Scientist: The target is integrase, with this sequence: MSNISKHYATNKALPEHKRNQVIQSWYEPALRTLSKILAVKEANLRKINRDIKNAAVSRDEFIDALLTDHRTLRHDHASEIITSLYRAGKIRFLGRFIQMNEQGGEV

The starting antibody Fv, numbered sequentially along each chain, is: VH: QVQLVQSGAEVKKPGASVKVSCKASGYTFTYYNTHWVRQAPGQGLEWMGYIHPNNGETKYNEKFRGKATMTSDTSASTAYMELSSLRSDDTAVYYCARLDDDTIVLDYWGQGTTVTVSS VL: DIVMTQSPSTLSASVGDRVTITCKASQDITKYVAWYQQKPGKAPKLLISDASKLQSGVPSRFSGSGSGTEFTLTISSLQPDDFATYFCQQDYIQPFTFGQGTKLEIK

A model of the two together, with the target as the first chain:
């Protein structure tokens, strides 16, 4: 399965458990996208000799990256994936900025 | 209706500890960070940190690291904040608040718990 | 930490007046300001998010504007219920910080 996001992310007629399954199927690809754009932020911080633990991306940057990596994904569905990742504790919000959550614990 | 109900007022002596509770209803507790904010008498508001109940993640404002400990009980939909080694300048009203998952704002607040620390 | 500075600290006004409260951020926070109303002995109540978005159930006489470093809360025609203390808060990045408050008193 390459990219069939158009069929999954937009169908509001699906039963809730099926919709949740579709959203959860996006966790791995979405976290790969997030890891990639965070790596760019880390590289930029190294160039200016700053602490790479401060690498974070805005919600808009994450949405844009998801839409770039998955051309048929719509903005609303990318937003829903991000909300679901937050609810599941896979990412954390630092105000308007996002980081990967590595397994809970104290930040 | 979204509601956060906090435990009652506490009077403590210096050196003691206190644990404030914040019971959530009307929403899925594990989906949202619960934040804690304090207000000293006649003062403004200070953000203390949060807990995410789904995985127990916590983050503290550095000012309160070591002073505050945030925990939760997901089966009771309740967040807790414990303050240790109380001093008179810990006297304040302590609020819990929910961080909304869409708007990313503190949209619903508990009624506050007054903690008074006196000799 | 981002410092939020409110002015005035106290404002005296009459029912029917138009009032404006200003909040200045120590750095560019784009639009990420929330406004709260607090009455004595009560928790803060969210009025405005994202500088200008009115929270559901908040009367339309409340409005917010601004971007960058300066933000305003406006009450177009004061009602008796509006006499309270008002706080701005940046939610751009943690730690979240609040203005010192503006007490709106009846003249």
């Amino acid at each position: 399965m390459s990219n069939i996001s158009k069929h999954y992310a937009t169908n509001k007629a699906l039963p809730e458990h099926k919709r949740n399954q579709v959203i959860q199927s996006w966790y791995e690809p979405a976290l790969r996208t997030l890891s990639k754009i965070l790596a760019v932020k880390e590289a930029n911080l190294r160039k200016i000799n700053r602490d790479i633990k401060n690498a974070a991306v805005s919600r808009d940057e994450f949405i844009d990256a998801l839409l770039t990596d998955h051309r048929t994904l719509r903005h609303d569905h990318a937003s829903e994936i991000i909300t679901s990742l937050y609810r599941a504790g896979k990412i954390r919000f630092l105000g308007r900025f996002i980081q990967m959550n590595e397994q809970g614990g104290e930040v | 209706q979204v509601q956060l109900v906090q435990s009652g007022a506490e009077v403590k002596k210096p050196g003691a500890s206190v644990k404030v509770s914040c019971k959530a209803s009307g929403y899925t507790f594990t989906y949202y960070n619960t934040h804690w904010v304090r207000q000293a008498p006649g003062q403004g508001l200070e953000w203390m940190g949060y807990i995410h109940p789904n995985n127990g993640e916590t983050k503290y404002n550095e000012k309160f690291r070591g002073k505050a400990t945030m925990t939760s009980d997901t089966s009771a939909s309740t967040a807790y904040m414990e303050l240790s080694s109380l001093r008179s300048d810990d006297t304040a009203v302590y609020y819990c608040a929910r961080l909304d998952d869409d708007t990313i704002v503190l949209d619903y607040w508990g009624q506050g718990t007054t903690v008074t620390v006196s000799s | 930490d981002i410092v939020m500075t409110q002015s005035p600290s106290t404002l005296s006004a009459s029912v029917g007046d138009r009032v404006t409260i200003t909040c200045k951020a120590s750095q560019d926070i784009t639009k990420y300001v929330a406004w709260y109303q607090q009455k004595p002995g009560k928790a803060p109540k969210l009025l405005i998010s994202d500088a200008s978005k009115l929270q559901s159930g908040v009367p339309s006489r409340f409005s917010g504007s601004g971007s960058g470093t300066e933000f305003t809360l406006t009450i177009s025609s004061l009602q008796p219920d509006d006499f309270a203390t008002y706080f701005c808060q940046q939610d751009y990045i943690q730690p979240f910080t609040f203005g010192q408050g503006t007490k709106l008193e009846i003249k």

Colleague: All structures and outcomes here are computed predictions rather than measurements, and real binding may differ.

Scientist: The first round swaps light Asp91 to Asn. In CDR-L3, the aspartate forms a salt bridge and a backbone hydrogen bond with target Arg96. What happens?

Colleague: The modelled interface deteriorates sharply, and the starting design remains the current lead. The variant cannot be placed reliably on the target. Asparagine has a similar shape but no charge, so this particular design probably depends on the salt bridge.

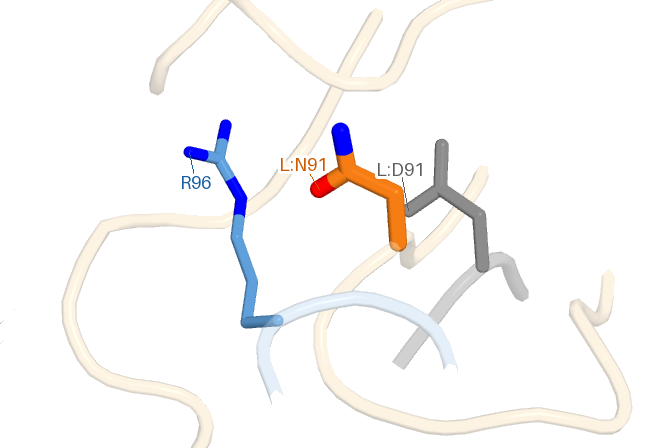
Light Asp91 to Asn beside target Arg96, with the old side chain gray, the new one orange and the target blue. Here and below, any dashes link polar atoms that lie close in one sampled model; some don't hold up in repeat predictions, and the text doesn't count them.

Scientist: What about heavy Glu57 to Thr, in CDR-H2? The glutamate lies against target Arg92 and Val107, pairs with that arginine's charge and hydrogen-bonds to target Asn101.

Colleague: The calculation strongly disfavors it, and no dependable binding arrangement emerges. Threonine is short and neutral, so losing the attraction to target Arg92 is a likely cause.

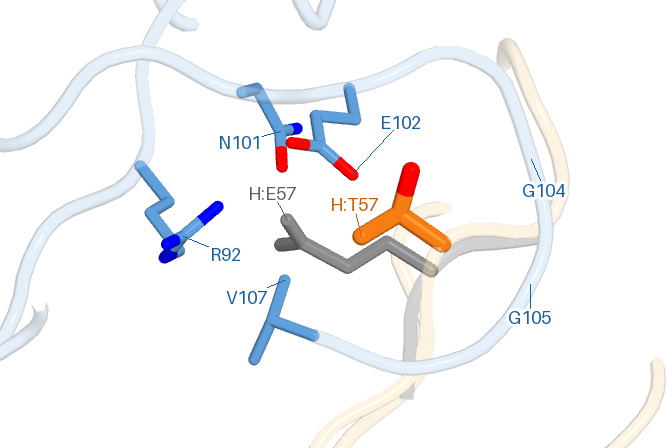
Heavy Glu57 to Thr, with target residues including Arg92, Asn101 and Val107.

Scientist: And heavy Glu57 to Asp, starting from those same contacts?

Colleague: That comes out about even, so glutamate stays. Aspartate keeps the salt bridge to target Arg92 and rests against target Asn101. Heavy Thr58 loses its backbone hydrogen bonds to target Gly105 and Val107, and heavy Lys59 loses contact with that valine. Charge seems to matter more here than reach.

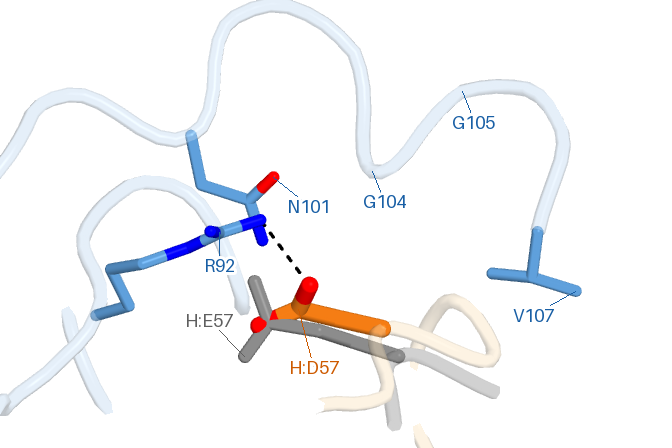
Heavy Glu57 to Asp near target Arg92, Asn101, Gly105 and Val107.

Scientist: In CDR-H3, heavy Ile104 sits against target Phe93. How does heavy Ile104 to Val fare?

Colleague: There is little difference, and the swap is not kept. Valine still meets target Phe93, though light Asp91 loses its backbone hydrogen bond to target Arg96. A slightly smaller hydrophobic group apparently serves as well.

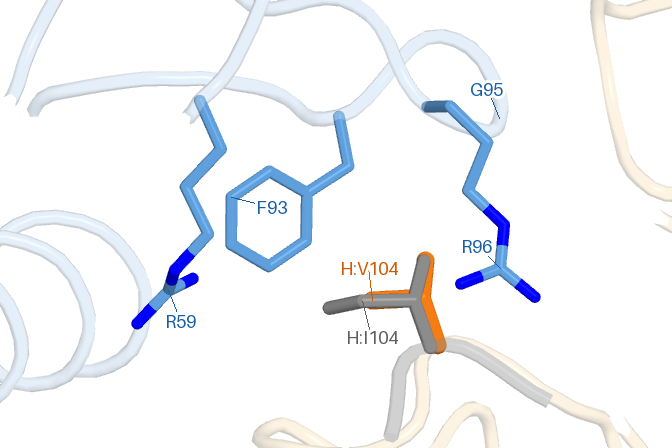
Heavy Ile104 to Val among target Arg59, Phe93, Gly95 and Arg96.

Scientist: Next is heavy His52 to Gly. This CDR-H2 histidine leans on target Tyr86 and hydrogen-bonds to its backbone.

Colleague: It is heavily disfavored, leaving the antibody's placement uncertain. Removing the whole side chain may leave a gap beside target Tyr86, and glycine may also loosen the loop.

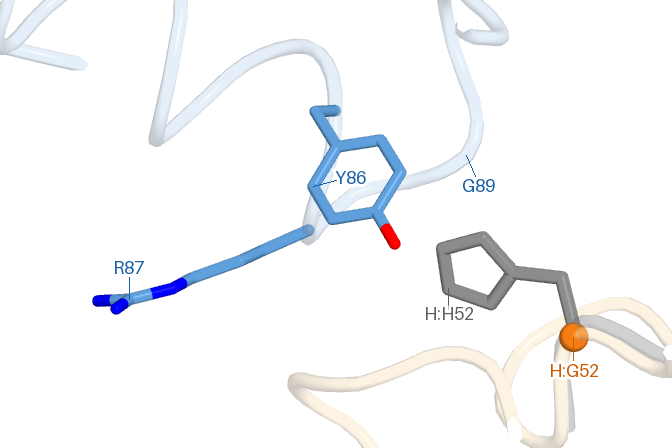
Heavy His52 to Gly beside target Tyr86, Arg87 and Gly89.

Scientist: In the same loop, heavy Asn54 hydrogen-bonds to the backbone of target Arg87 and contacts target Ala88. What does heavy Asn54 to Ser do?

Colleague: The modelled interface holds roughly steady, and the current lead stands. Serine only grazes target Arg87, Ala88 and Gly89, which suggests that the asparagine's contacts add little.

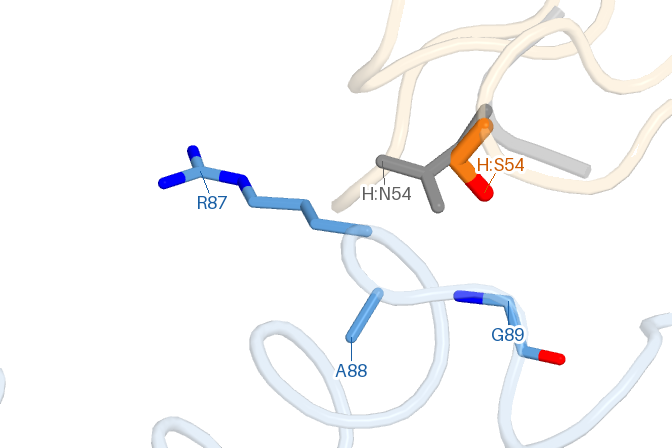
Heavy Asn54 to Ser alongside target Arg87, Ala88 and Gly89.

Scientist: How about heavy Asn33 to Trp, in CDR-H1? The asparagine touches target Tyr86 and hydrogen-bonds to it through its own backbone.

Colleague: The deterioration is large. No trustworthy complex is predicted, so the new contacts are unknown, but tryptophan's double ring is probably too bulky for the space beside target Tyr86.

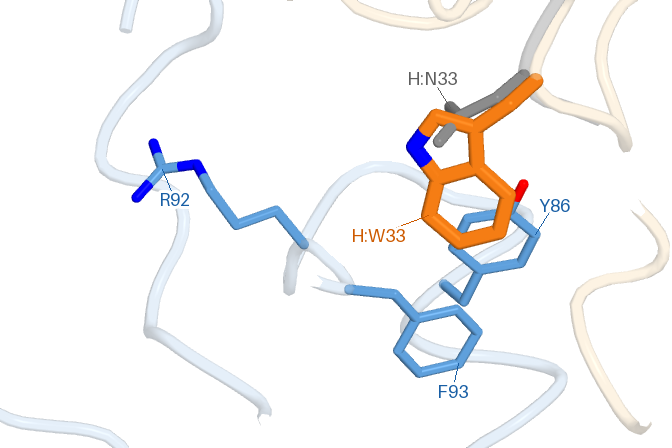
Heavy Asn33 to Trp, laid onto the earlier design's pose, with target Tyr86, Arg92 and Phe93.

Scientist: Light Tyr32, in CDR-L1, lies against target Arg96. What follows from light Tyr32 to Phe?

Colleague: The calculation has no real preference, so tyrosine remains. Phenylalanine makes the same contact, implying that the aromatic ring does the work and the hydroxyl is dispensable.

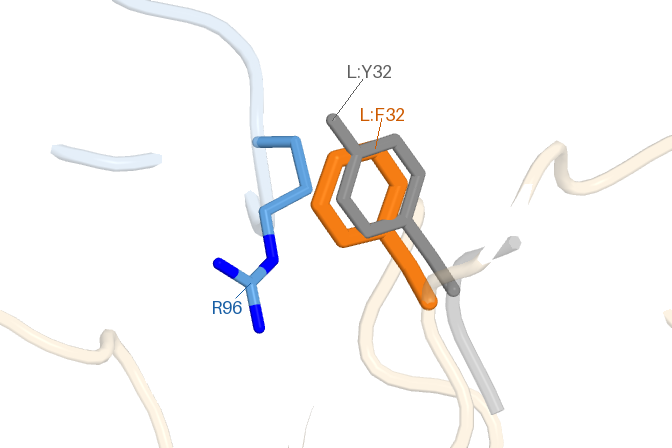
Light Tyr32 to Phe next to target Arg96.

Scientist: Then comes heavy Asp101 to Pro, in CDR-H3. The aspartate contacts target Thr83 and Tyr86 and forms a salt bridge with target Arg87.

Colleague: The modelled interface improves, and this becomes the current lead. Proline gives up the salt bridge, keeps the other contacts and adds a backbone hydrogen bond to target Arg59. New hydrogen bonds also join heavy Asn33 to target Tyr86 and heavy Asp102 to target Thr83. Heavy Ile104 reaches target Gly95, while heavy Asn54 leaves target Ala88. Proline restricts the backbone, so it may hold the loop in a shape that suits this surface.

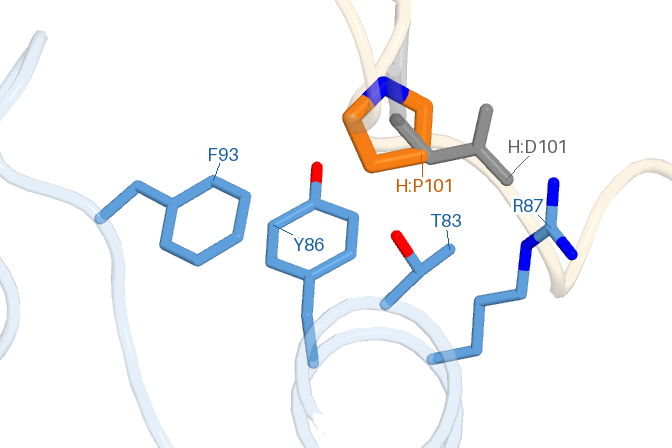
Heavy Asp101 to Pro amid target Thr83, Tyr86, Arg87 and Phe93.

Scientist: On that design, what about light Phe96 to Asn? The CDR-L3 ring rests on target Gly95.

Colleague: The calculation disfavors it, so phenylalanine stays. Asparagine finds no consistent contact with the target. Glycine leaves its backbone exposed, and a broad ring presumably covers that patch better than a small polar group.

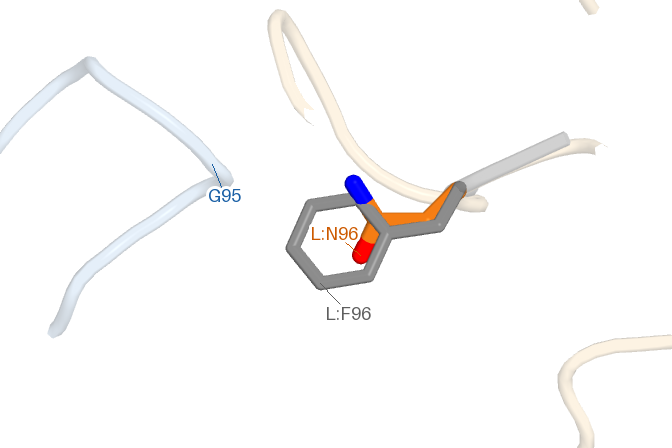
Light Phe96 to Asn opposite target Gly95.

Scientist: Heavy Tyr31, in CDR-H1, lies along target Arg87. How does heavy Tyr31 to Gly turn out?

Colleague: About level with the current lead, and it is not adopted. Glycine makes a backbone hydrogen bond to target Arg87, which may offset the loss of the ring.

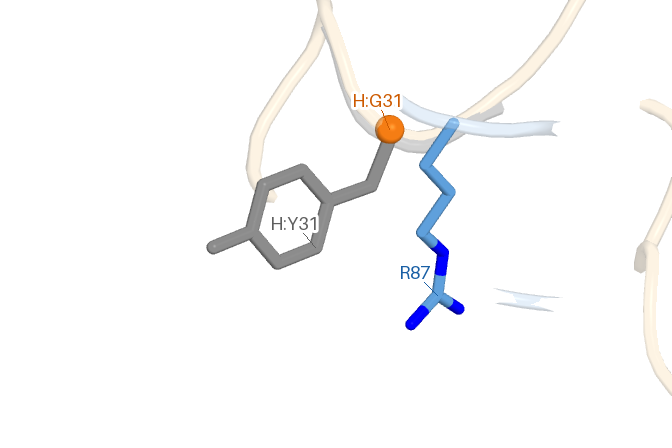
Heavy Tyr31 to Gly by target Arg87.

Scientist: Heavy Asn33 now touches target Tyr86 and hydrogen-bonds to it through both backbone and side chain. What about heavy Asn33 to Ser?

Colleague: That is favored, and it joins heavy Pro101 in the current lead. Serine preserves the hydrogen bonding without pressing against the tyrosine. Heavy His52 regains contact with target Tyr86 and loses contact with target Gly89. Given the tryptophan result, a small polar residue probably leaves the tyrosine more room to settle.

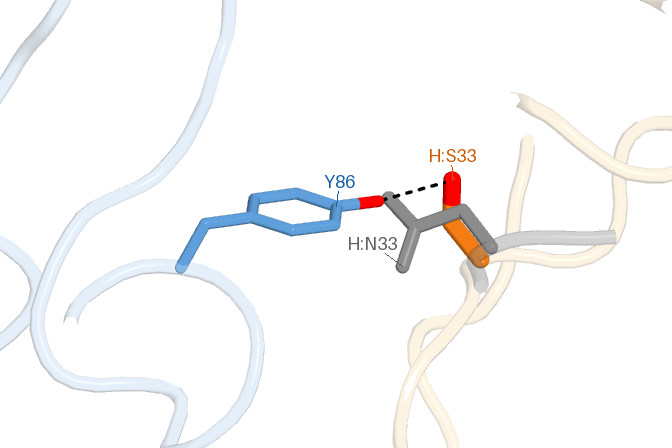
Heavy Asn33 to Ser beside target Tyr86.

Scientist: And heavy Tyr31 to Pro, where the tyrosine still meets target Arg87?

Colleague: The modelled interface deteriorates, so the swap is dropped. Proline keeps contact with target Arg87, which also gains a contact from heavy Pro101 and a salt bridge from heavy Asp102. Those gains don't explain the result; perhaps proline strains CDR-H1.

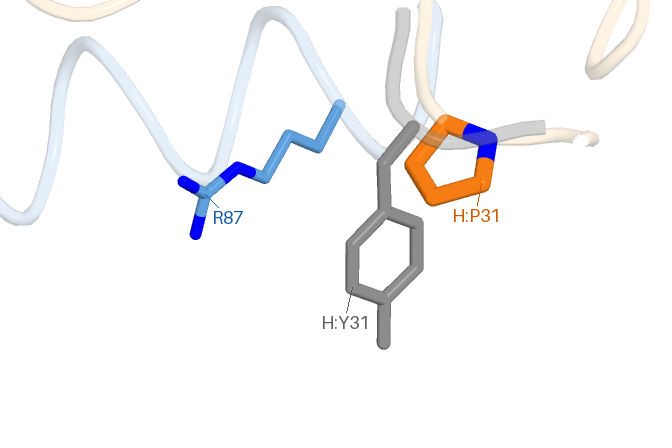
Heavy Tyr31 to Pro near target Arg87.

Scientist: The next round takes heavy Asn54 to Val. In the current lead, the asparagine bonds to the backbone of target Arg87 and again touches target Ala88.

Colleague: The calculation favors valine, and it is carried forward. The hydrogen bond goes, while the contact with target Ala88 remains. A compact hydrophobic side chain plausibly suits alanine's methyl group better than polar asparagine or serine does.

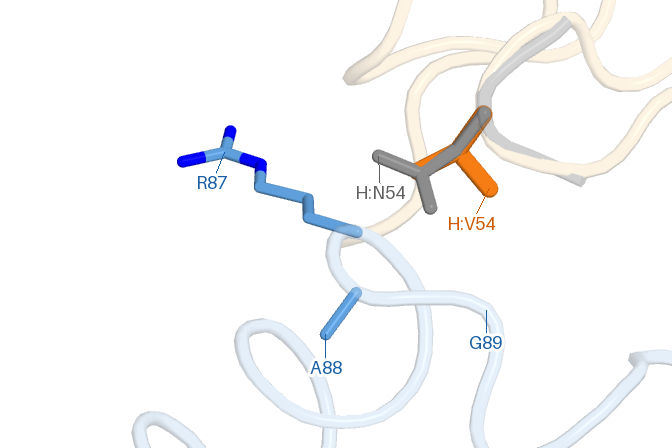
Heavy Asn54 to Val with target Arg87, Ala88 and Gly89.

Scientist: What does heavy Tyr31 to Asp do, replacing the ring that rests on target Arg87?

Colleague: Overall, very little, and tyrosine is retained. Aspartate touches target Arg87 and adds a salt bridge and a backbone hydrogen bond to it, but heavy Val54 loses target Ala88. That loss, or the cost of stripping water from the charges, may cancel the gain.

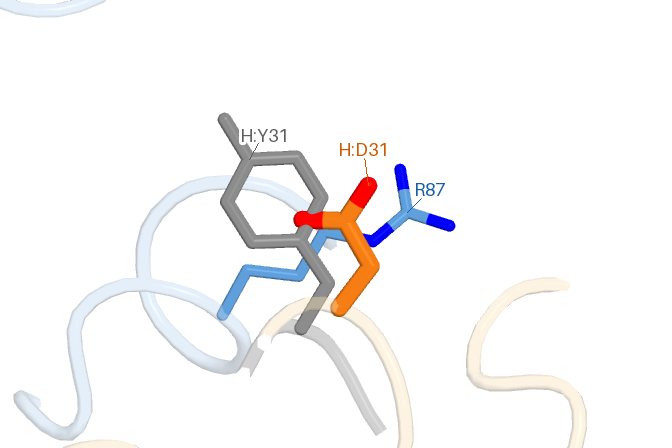
Heavy Tyr31 to Asp alongside target Arg87.

Scientist: What about light Asp91 to Asn on the current lead? The aspartate still has its salt bridge and backbone hydrogen bond to target Arg96.

Colleague: This time the result is essentially neutral, and aspartate stays. Asparagine merely brushes target Gly95 and Arg96. Since the same swap is so damaging in the starting design, the heavy chain changes together may make the complex less reliant on this charge pair.

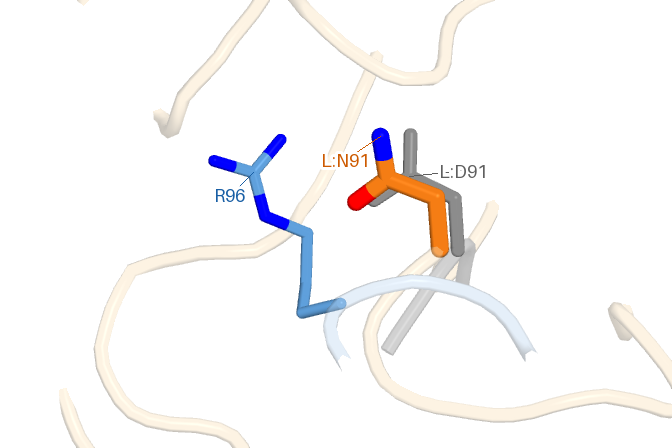
Light Asp91 to Asn next to target Arg96.

Scientist: Heavy His52 contacts target Tyr86 and hydrogen-bonds to its backbone. How does heavy His52 to Glu compare?

Colleague: It is disfavored and set aside. Glutamate still touches target Tyr86 but lacks the hydrogen bond. Heavy Ser33 also loses its side-chain bond to that tyrosine, heavy Val54 parts from target Ala88, and heavy Asn55 from target Gly104. A flexible, charged side chain here seems to unsettle its neighbors.

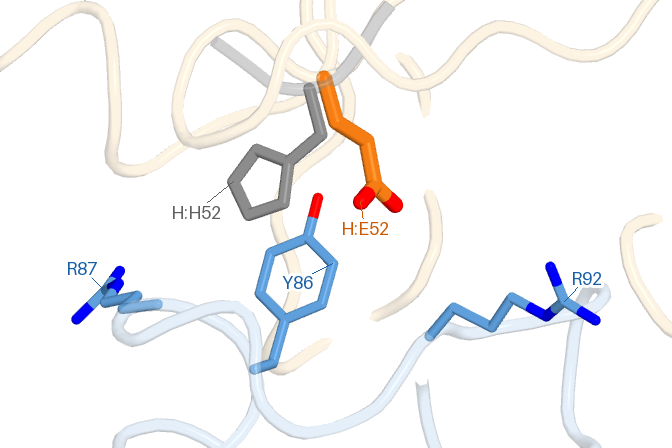
Heavy His52 to Glu among target Tyr86, Arg87 and Arg92.

Scientist: And heavy His52 to Asn, from the same contacts with target Tyr86?

Colleague: The calculation finds it comparable, so histidine remains. Asparagine makes only faint contact with target Tyr86, suggesting that histidine's direct contacts are not essential. Unlike glycine or glutamate, a neutral polar side chain may be enough to preserve the local structure.

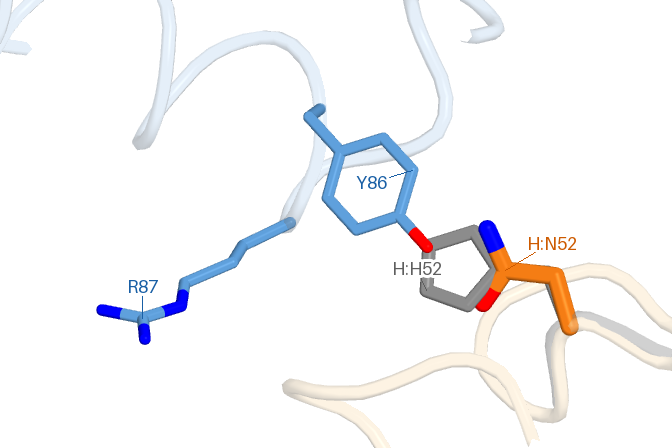
Heavy His52 to Asn beside target Tyr86 and Arg87.

Scientist: Which design is best overall?

Colleague: The one combining heavy Asp101 to Pro, heavy Asn33 to Ser and heavy Asn54 to Val. It is strongly favored over the start, and its interface is predicted with confidence. Its sequence is: VH: QVQLVQSGAEVKKPGASVKVSCKASGYTFTYYSTHWVRQAPGQGLEWMGYIHPVNGETKYNEKFRGKATMTSDTSASTAYMELSSLRSDDTAVYYCARLDPDTIVLDYWGQGTTVTVSS VL: DIVMTQSPSTLSASVGDRVTITCKASQDITKYVAWYQQKPGKAPKLLISDASKLQSGVPSRFSGSGSGTEFTLTISSLQPDDFATYFCQQDYIQPFTFGQGTKLEIK

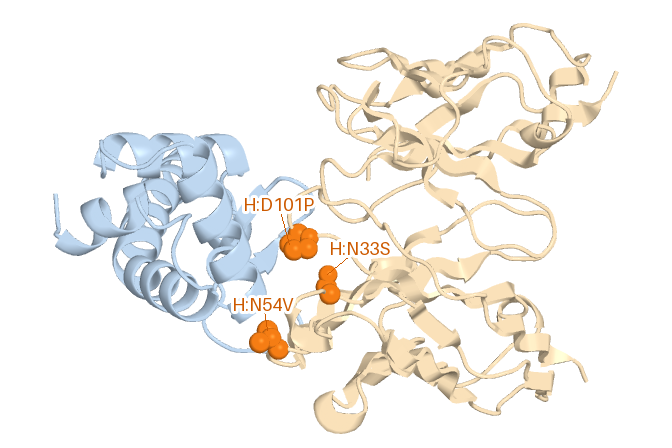
The final complex, with the target pale blue, the binder pale orange and side chains that differ from the start as orange spheres.

Scientist: So what does this target want from a binder?

Colleague: Around target Thr83 through Ala88, the predictions favor proline at heavy 101, a small hydrogen-bonding residue at heavy 33, a compact hydrophobic one at heavy 54, and histidine or asparagine at heavy 52. Fit appears to count for more than charge here, since a salt bridge to target Arg87 brings no evident advantage.

Elsewhere they favor acids facing arginines. Glutamate or aspartate at heavy 57 pairs with target Arg92. Light Asp50 and Asp91 pair with target Arg96, beside an aromatic ring at light 32, although the need for light Asp91 depends on the rest of the design. Hydrophobic side chains at heavy 104 and light 96 cover target Phe93 and Gly95.

The calculation disfavors great bulk at heavy 33, glycine or glutamate at heavy 52, threonine at heavy 57, asparagine at light 96, and proline at the otherwise tolerant heavy 31. Added contacts alone do not ensure better predicted binding.